A tryptophan on a helix of STABILIZED1, a protein from Lamiales, is the landmark of this binding site, which runs from a hydrophobic patch onto a largely polar helical face. The structures here are predictions, and every change in binding comes from a computational assessment of them, not from measurement.

Target sequence: MLGQLEERLGNLEQAKEAYESGLKHCPNCIPLWLSLAQLEEKVSGLSKARAVLTMARKKNPQNPELWLAAVRAESRHGYKKEADILMAKALQECPTSGILWAASIEMVPRPQQKTKSRDAYKRCGDDPQVLAAVGKIFWHDRKVDKARSWFNRAVTLAPDIGDFWALYYNLNSNTALRIPRRMY

Starting minibinder: SSAAERFAEYRRLKRRLGMLEYLYRYYRGQLARARRSGDEEYAANVEETMRIARQKIAETRAEIRALQ

Computed backbone of the complex, before any changes:
Amino acid sequence: MLGQLEERLGNLEQAKEAYESGLKHCPNCIPLWLSLAQLEEKVSGLSKARAVLTMARKKNPQNPELWLAAVRAESRHGYKKEADILMAKALQECPTSGILWAASIEMVPRPQQKTKSRDAYKRCGDDPQVLAAVGKIFWHDRKVDKARSWFNRAVTLAPDIGDFWALYYNLNSNTALRIPRRMY
Amino acid sequence: SSAAERFAEYRRLKRRLGMLEYLYRYYRGQLARARRSGDEEYAANVEETMRIARQKIAETRAEIRALQ
């Protein structure tokens, strides 16, 4: 995408103009909204990113990626109350979204995470993001083999997703699983 | 699709199949460990993962045949 190329070359103003031009022609293009919000957060700060993400959700109110981006922007800047409020609204708008439920598990205090994960699994089923979040809970409880079984299911359901493999390896410092190098 | 695109897809599917077959062998050992632990939820999760892996292996083999 032209905007991402301009960012790599350090032409930030040109990247912004390319994203905004693309959104005039395609206001339902989620990657463009996310790229613009990320650029505005980097260059102009949270207030501009909020404005972008608010407009994006106005144009695409049932897209869970835009809700998650808004929640994470607040969290990155230390606004936990605002992030919690946004997540609650996001789950009302997208009640079966695996990416939102997985993120919501990580946002609650640890004593509440098991209960939240059961709610997420009930709503989403075998969503790989939720499965990975469940695995992390067992990892924190030092139930390594059980945690690994949940990560294994996530990887098996989405074997082409490198982020799950990276997470699996990072959580298994001495793994017995031998994975061909090309999978990285 | 171009011949280059078909070759790239074939290589991707072969890599995916290799990963799944490797994981399936690992899961057989994990199931034995899970059964020895006495944790029925753990064993059930491994069994379901093996079922999913078999399904994905079969699907991936069919996709590879469709490219040939």
């Amino acid at each position: 995408m032209l905007g991402q190329l301009e960012e790599r070359l350090g032409n930030l103003e040109q990247a912004k103009e390319a994203y905004e031009s693309g959104l005039k022609h395609c206001p339902n293009c989620i990657p463009l909204w996310l790229s613009l919000a990320q650029l505005e957060e980097k260059v102009s700060g949270l207030s501009k990113a909020r404005a972008v993400l608010t407009m994006a959700r106005k144009k695409n109110p049932q897209n869970p990626e835009l809700w998650l981006a808004a929640v994470r922007a607040e969290s990155r800047h230390g606004y936990k109350k605002e992030a919690d409020i946004l997540m609650a609204k996001a789950l009302q708008e997208c009640p079966t979204s695996g990416i939102l439920w997985a993120a919501s598990i990580e946002m609650v205090p640890r004593p509440q995470q098991k209960t939240k994960s059961r709610d997420a699994y009930k709503r989403c089923g075998d969503d790989p993001q939720v499965l990975a979040a469940v695995g992390k809970i067992f990892w924190h409880d030092r139930k390594v083999d059980k945690a690994r079984s949940w990560f294994n299911r996530a990887v098996t359901l989405a074997p082409d997703i490198g982020d799950f493999w990276a997470l699996y390896y990072n959580l298994n410092s001495n793994t017995a699983l031998r994975i061909p190098r090309r999978m990285y | 699709s171009s011949a280059a695109e078909r070759f790239a897809e074939y290589r991707r599917l072969k890599r995916r199949l290799g990963m799944l077959e490797y994981l399936y062998r690992y899961y057989r050992g994990q199931l034995a460990r899970a059964r020895r632990s006495g944790d029925e939820e753990y064993a059930a999760n491994v069994e379901e993962t093996m079922r999913i892996a078999r399904q994905k292996i079969a699907e991936t083999r069919a996709e590879i045949r469709a490219l040939q």

The binder has 68 residues, so any higher residue number belongs to the target. Binder helix 1 lies across the tryptophan, Trp165, along with Pro159 and Leu177. Helix 2 and the loop before it follow the target helix from Asp145 to Leu157. Each mutant is made from the best binder so far, called the reference, and compared with it.

The first mutant is Y22F+Y42F+N45D. In the starting binder, Tyr22 rests on Leu177, Tyr42 lies against Asp145, Lys146 and Ser149, and Asn45 hydrogen-bonds to Ser149 and Arg153 while touching Trp150. Introducing these mutations is predicted to leave binding to the target about the same. Phe22 finds no steady partner, Phe42 only grazes the surface, and Asp45 keeps just Ser149. A new salt bridge from binder Arg16 to Asp160 may help offset the losses. The starting design remains the reference.

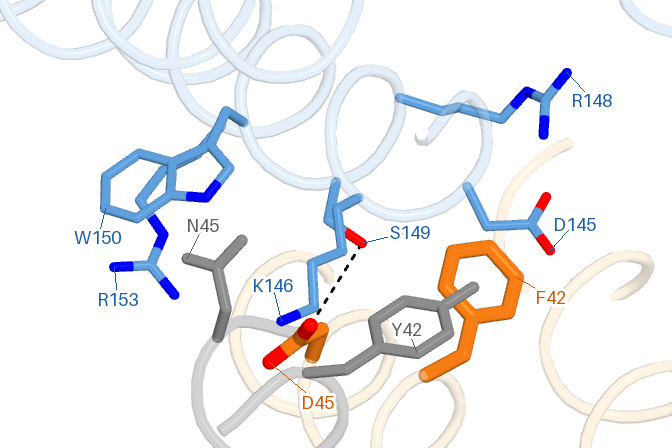
N45D and Y42F near target Asp145, Ser149 and Arg153, with old side chains in gray, new ones in orange and target residues in blue. The close-ups each come from a single predicted structure, whose polar contacts are dashed; the discussion ignores those that don't recur across predictions.

Y27L replaces a helix 1 tyrosine that hydrogen-bonds to Thr156 and the backbone of Asn152. Once this mutation is adopted, the binder is expected to bind the target more tightly. Leu27 gives up those bonds but stays against Asn152, while binder Leu23 shifts from Trp165 to Thr156 and Arg16 pairs with Asp160. The smaller side chain may let the helix settle more favorably. This mutant becomes the reference.

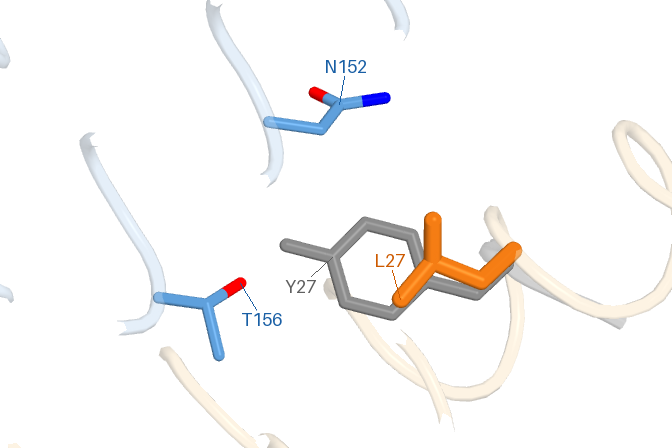
Y27L beside target Asn152 and Thr156.

R16M+Y26S+L27Y alters Arg16, which touches Pro159 and pairs with Asp160, Tyr26, which brushes Arg148 and Asn152, and Leu27, which meets Asn152. The computed result is essentially unaltered binding. Met16 keeps Pro159 without the salt bridge, Ser26 scarcely reaches Tyr168, and Tyr27 recovers its hydrogen bonds. Binder Arg33 also pairs with Asp145, so gains and losses may cancel. The reference stands.

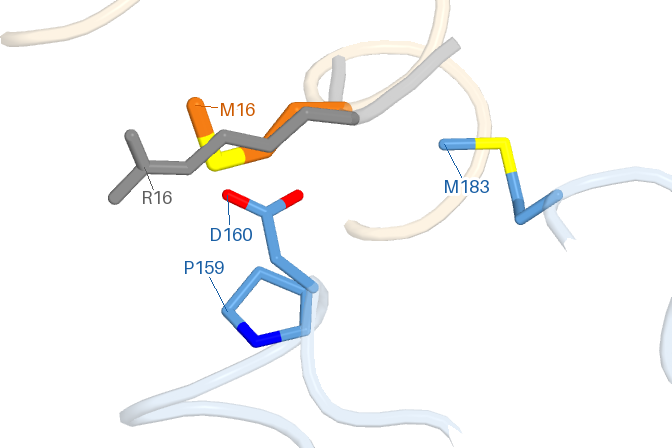
R16M with target Pro159, Asp160 and Met183.

Y42F alone removes the hydroxyl from the helix 2 ring lying against Asp145, Lys146 and Ser149. Introducing it is predicted to raise binding. Phe42 keeps the same neighbors, while Asp145 gains hydrogen bonds from binder Gln30 and a salt bridge from Arg33. Losing the hydroxyl plausibly gives these polar partners better access to the aspartate. Y42F is carried forward with Y27L.

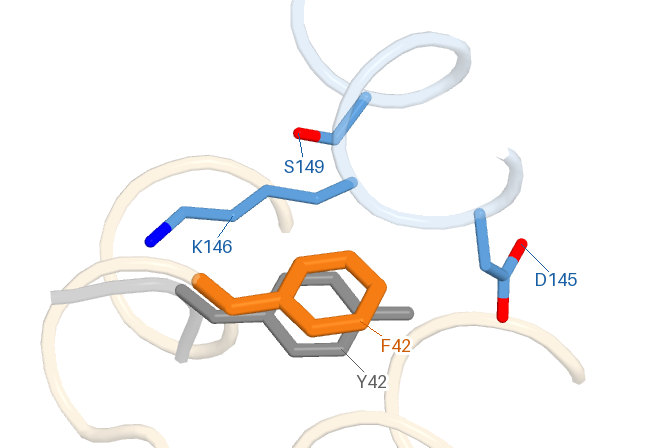
Y42F against target Asp145, Lys146 and Ser149.

D39N neutralizes the loop aspartate that forms a salt bridge with Lys146. With it in place, the modelled binder holds the target more loosely. Asn39 hydrogen-bonds to Asp145 instead, and Gln30 loses its bonds to that residue. The exchange appears to be a poor one in this background, and the reference is kept.

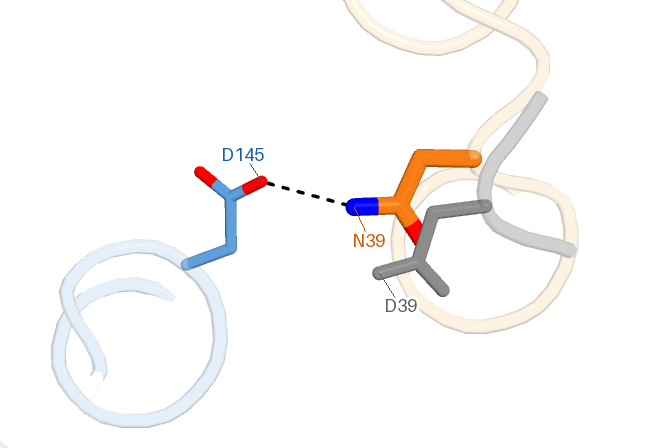
D39N near target Asp145, with the old binder laid onto the new pose.

Y22F+L27Y+D39N combines that loop mutation with changes to Tyr22, now resting on Tyr168, and Leu27, on Asn152. Binding is computed to be much the same as for the reference. Phe22 reaches Trp165 and Pro180, Tyr27 bonds to Asn152 and Thr156, and Asn39 again trades Lys146 for Asp145. The new hydrophobic contacts may compensate for a cost elsewhere. This mutant is not retained.

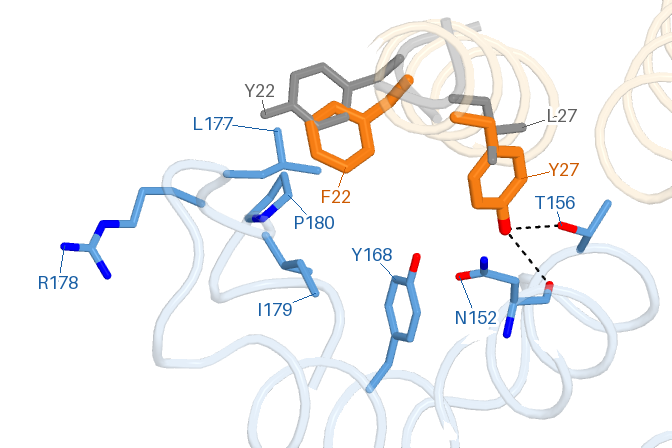
Y22F and L27Y with target Asn152, Thr156, Tyr168 and Pro180, the old binder overlaid on the new pose.

N45D alone puts a charge on the helix 2 position that hydrogen-bonds to Ser149 and Arg153 and touches Trp150. Introducing it is predicted to lower binding sharply. The binder can no longer be placed reliably, and the mutation is dropped. Aspartate cannot donate a hydrogen bond to the Ser149 backbone as asparagine can, which may matter. However, the first mutant tolerates it alongside Phe22 and Tyr27, so the cost seems to depend on context.

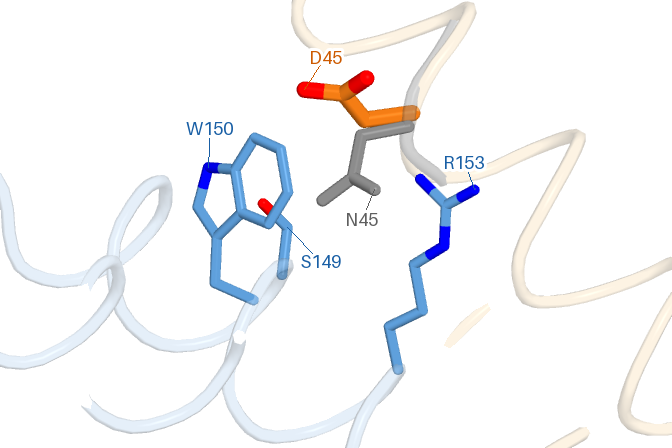
N45D laid onto the earlier design's pose, near target Ser149, Trp150 and Arg153.

Y22F+D39N changes the tyrosine on Tyr168 and the aspartate paired with Lys146, leaving Leu27 in place. Once this pair is adopted, the binder is expected to bind more tightly. Phe22 nestles among Trp165, Ile179, Pro180 and Met183, Asn39 bonds to Asp145, and binder Tyr26 gains Tyr168 and Asn172. Since D39N alone is unfavorable, the gain points to Phe22, whose ring probably suits this nonpolar patch better without a hydroxyl. The same pair brings no gain with Tyr27, which again supports leucine there. Both mutations join the reference.

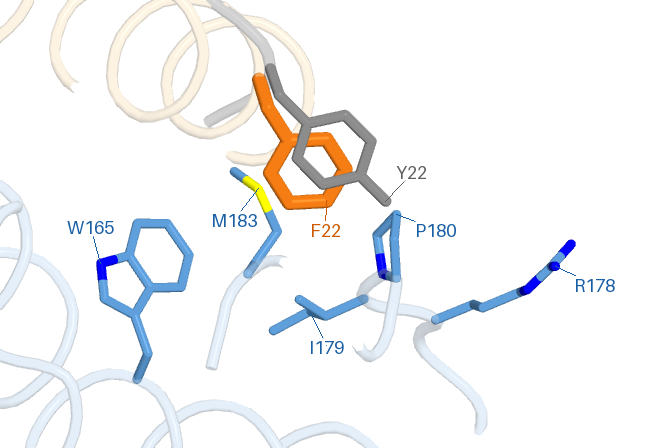
Y22F among target Trp165, Ile179, Pro180 and Met183, with the old binder laid onto the new pose.

R16Y+N39H replaces the arginine that contacts Pro159 and Asp160 and the asparagine bonded to Asp145. The computed result is far weaker binding. No dependable arrangement of the complex emerges, so the new contacts are unknown. Losing polar links at both ends of the site could be responsible, but neither mutation can be singled out, and neither is kept.

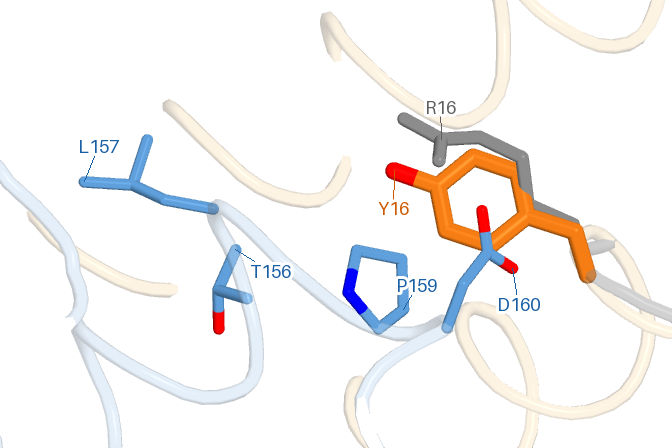
R16Y laid onto the earlier design's pose, near target Pro159 and Asp160.

L23R+Y26D+K56R changes Leu23, which sits among Val155, Thr156, Trp165 and Tyr168, Tyr26, which meets Tyr168, Asn172 and Leu177, and Lys56, which leans on Leu157. Introducing the set is predicted to lower binding greatly. Arg23 hydrogen-bonds to Asn152, Asp26 to Tyr168 and Arg56 to the Leu157 backbone, but position 23 loses Val155 and Trp165, and Phe22 loses Ile179 and Pro180. A charge in the hydrophobic center is a likely cause, though it is not tested alone. The reference is unchanged.

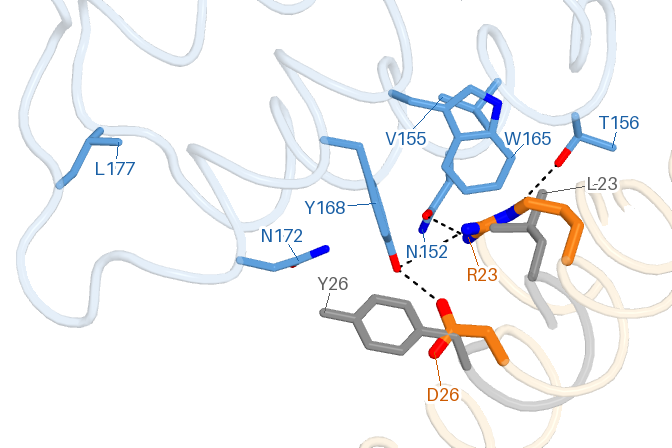
L23R and Y26D with target Asn152, Val155, Trp165 and Tyr168.

Q30R replaces a helix 1 glutamine that lies along Arg148 and hydrogen-bonds to Asn152 and Tyr168. With this mutation, the binder is expected to bind far more loosely. Its position on the target becomes uncertain. A longer, positive side chain would plausibly be repelled by Arg148 and disrupt the amide's bonds. Gln30 stays.

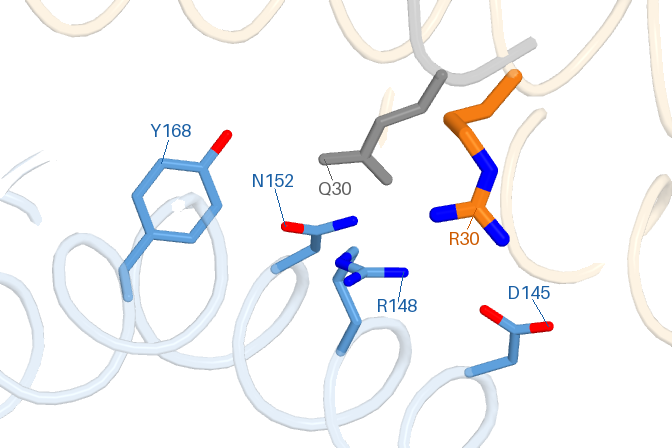
Q30R laid onto the earlier design's pose, near target Arg148, Asn152 and Tyr168.

M19R+L23F+Y26E alters successive turns of helix 1: Met19 on Trp165 and Met183, Leu23 on Val155, Thr156, Trp165 and Tyr168, and Tyr26 on Tyr168, Asn172 and Leu177. Binding is computed to be tighter. Arg19 lies against Pro159 and Trp165 and hydrogen-bonds to the Pro159 backbone. Phe23 contacts Asn152, Val155, Trp165 and Tyr168, and Glu26 bonds to Tyr168, although Phe22 lets go of Ile179 and Met183. An aromatic center flanked by polar bonds seems to fit well, but the credit belongs to the set, which enters the reference whole.

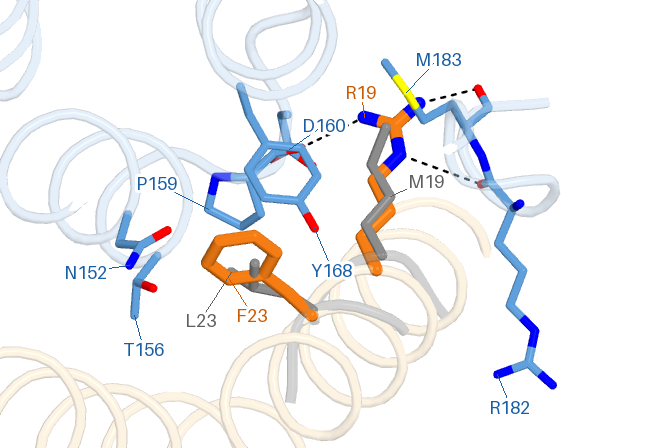
L23F and M19R with target Asn152, Pro159 and Tyr168.

R19K keeps the positive charge of the arginine that engages Pro159 and Trp165. Introducing it is predicted to leave binding roughly intact. Lys19 still touches Pro159 but exchanges the backbone bond and Trp165 for a salt bridge with Asp160, apparently an even trade. The reference keeps Arg19.

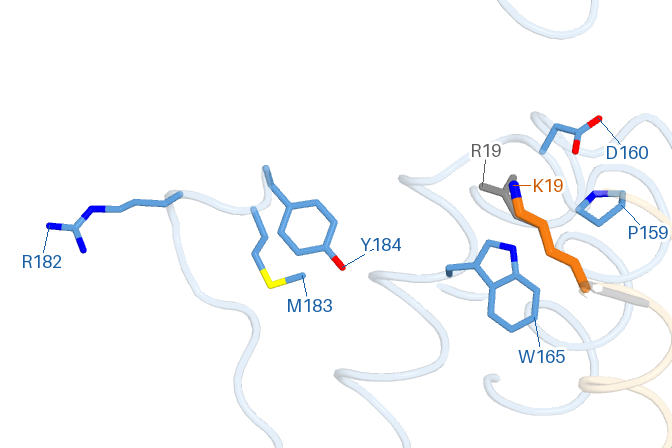
R19K near target Pro159, Asp160 and Trp165.

F42K replaces the ring that covers Asp145, Arg148 and Ser149. Once lysine is in place, the modelled binder binds more loosely. Lys42 forms a salt bridge with Asp145 but sits near the like charge of Arg148, and Asn39 loses its bond to Asp145. Repulsion and the missing ring probably outweigh the new ion pair, so Phe42 is retained.

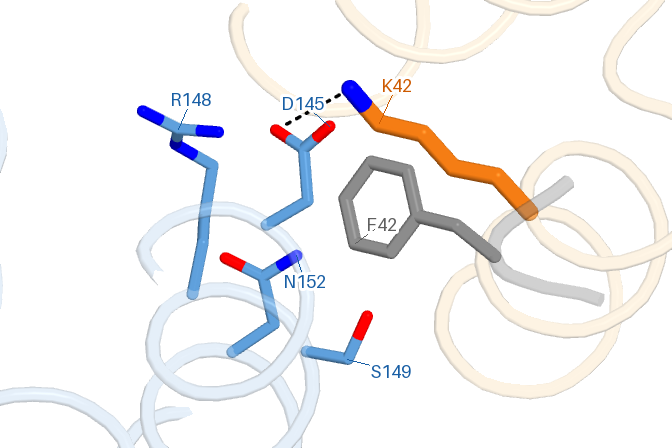
F42K beside target Asp145, Arg148 and Ser149.

R19N+E26I changes the arginine on Pro159 and Trp165 and the glutamate bonded to Tyr168. The computed result is much weaker binding. Asn19 preserves the bond to the Pro159 backbone but no longer lies against Pro159 or Trp165, and Ile26 touches Tyr168 and Ile179 without a hydrogen bond. Shorter reach at position 19 may contribute, but the contacts do not fully explain so large a drop. Neither mutation is kept.

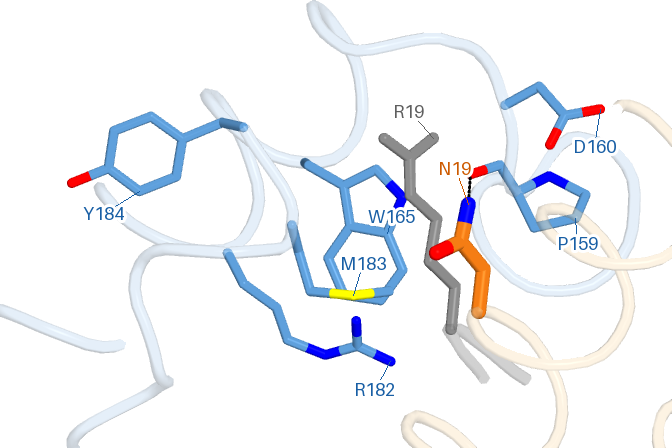
R19N near target Pro159, Asp160 and Trp165.

The best design overall is M19R+Y22F+L23F+Y26E+Y27L+D39N+Y42F. It has a confidently modelled interface and is predicted to bind far better than the starting binder.

Final sequence: SSAAERFAEYRRLKRRLGRLEFFYRELRGQLARARRSGNEEFAANVEETMRIARQKIAETRAEIRALQ

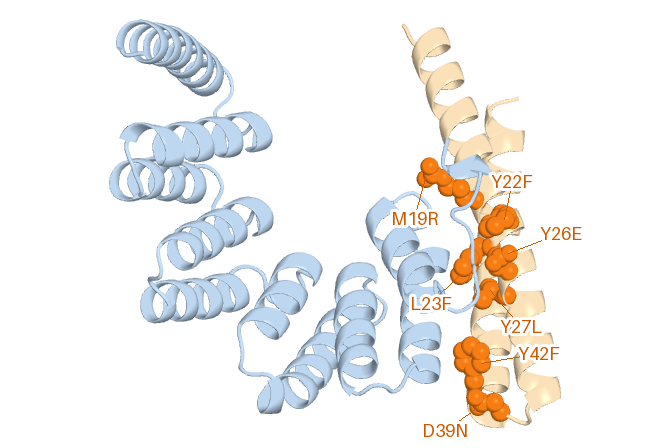
The whole final complex, with the target in pale blue, the binder in pale orange and side chains that differ from the start as orange spheres.

Against this target, the predictions favor a nonpolar center on binder helix 1: phenylalanine at 22 against Trp165, a hydrophobic residue at 23 among Val155, Trp165 and Tyr168, and leucine in preference to tyrosine at 27 on Asn152. The best combination pairs Phe23 with Glu26, bonded to Tyr168, and a long positive side chain at 19, where arginine and lysine do about equally well. Nearby, binder Arg12 and Arg16 meet the charge of Asp160.

Along the target's polar helix, the predictions favor neutral side chains: glutamine at 30 for Asn152, phenylalanine at 42 over Asp145 and Arg148, and asparagine at 45 for Ser149. Asparagine at 39 is supported only together with Phe22. They argue against positive charge at 30 or 42, both close to Arg148, and against aspartate at 45 in at least one background. Arginine at 23, asparagine at 19 and tyrosine at 16 are also suspect, though each is seen only in combination. An added hydrogen bond or salt bridge appears to be worth little here when it costs close nonpolar contact.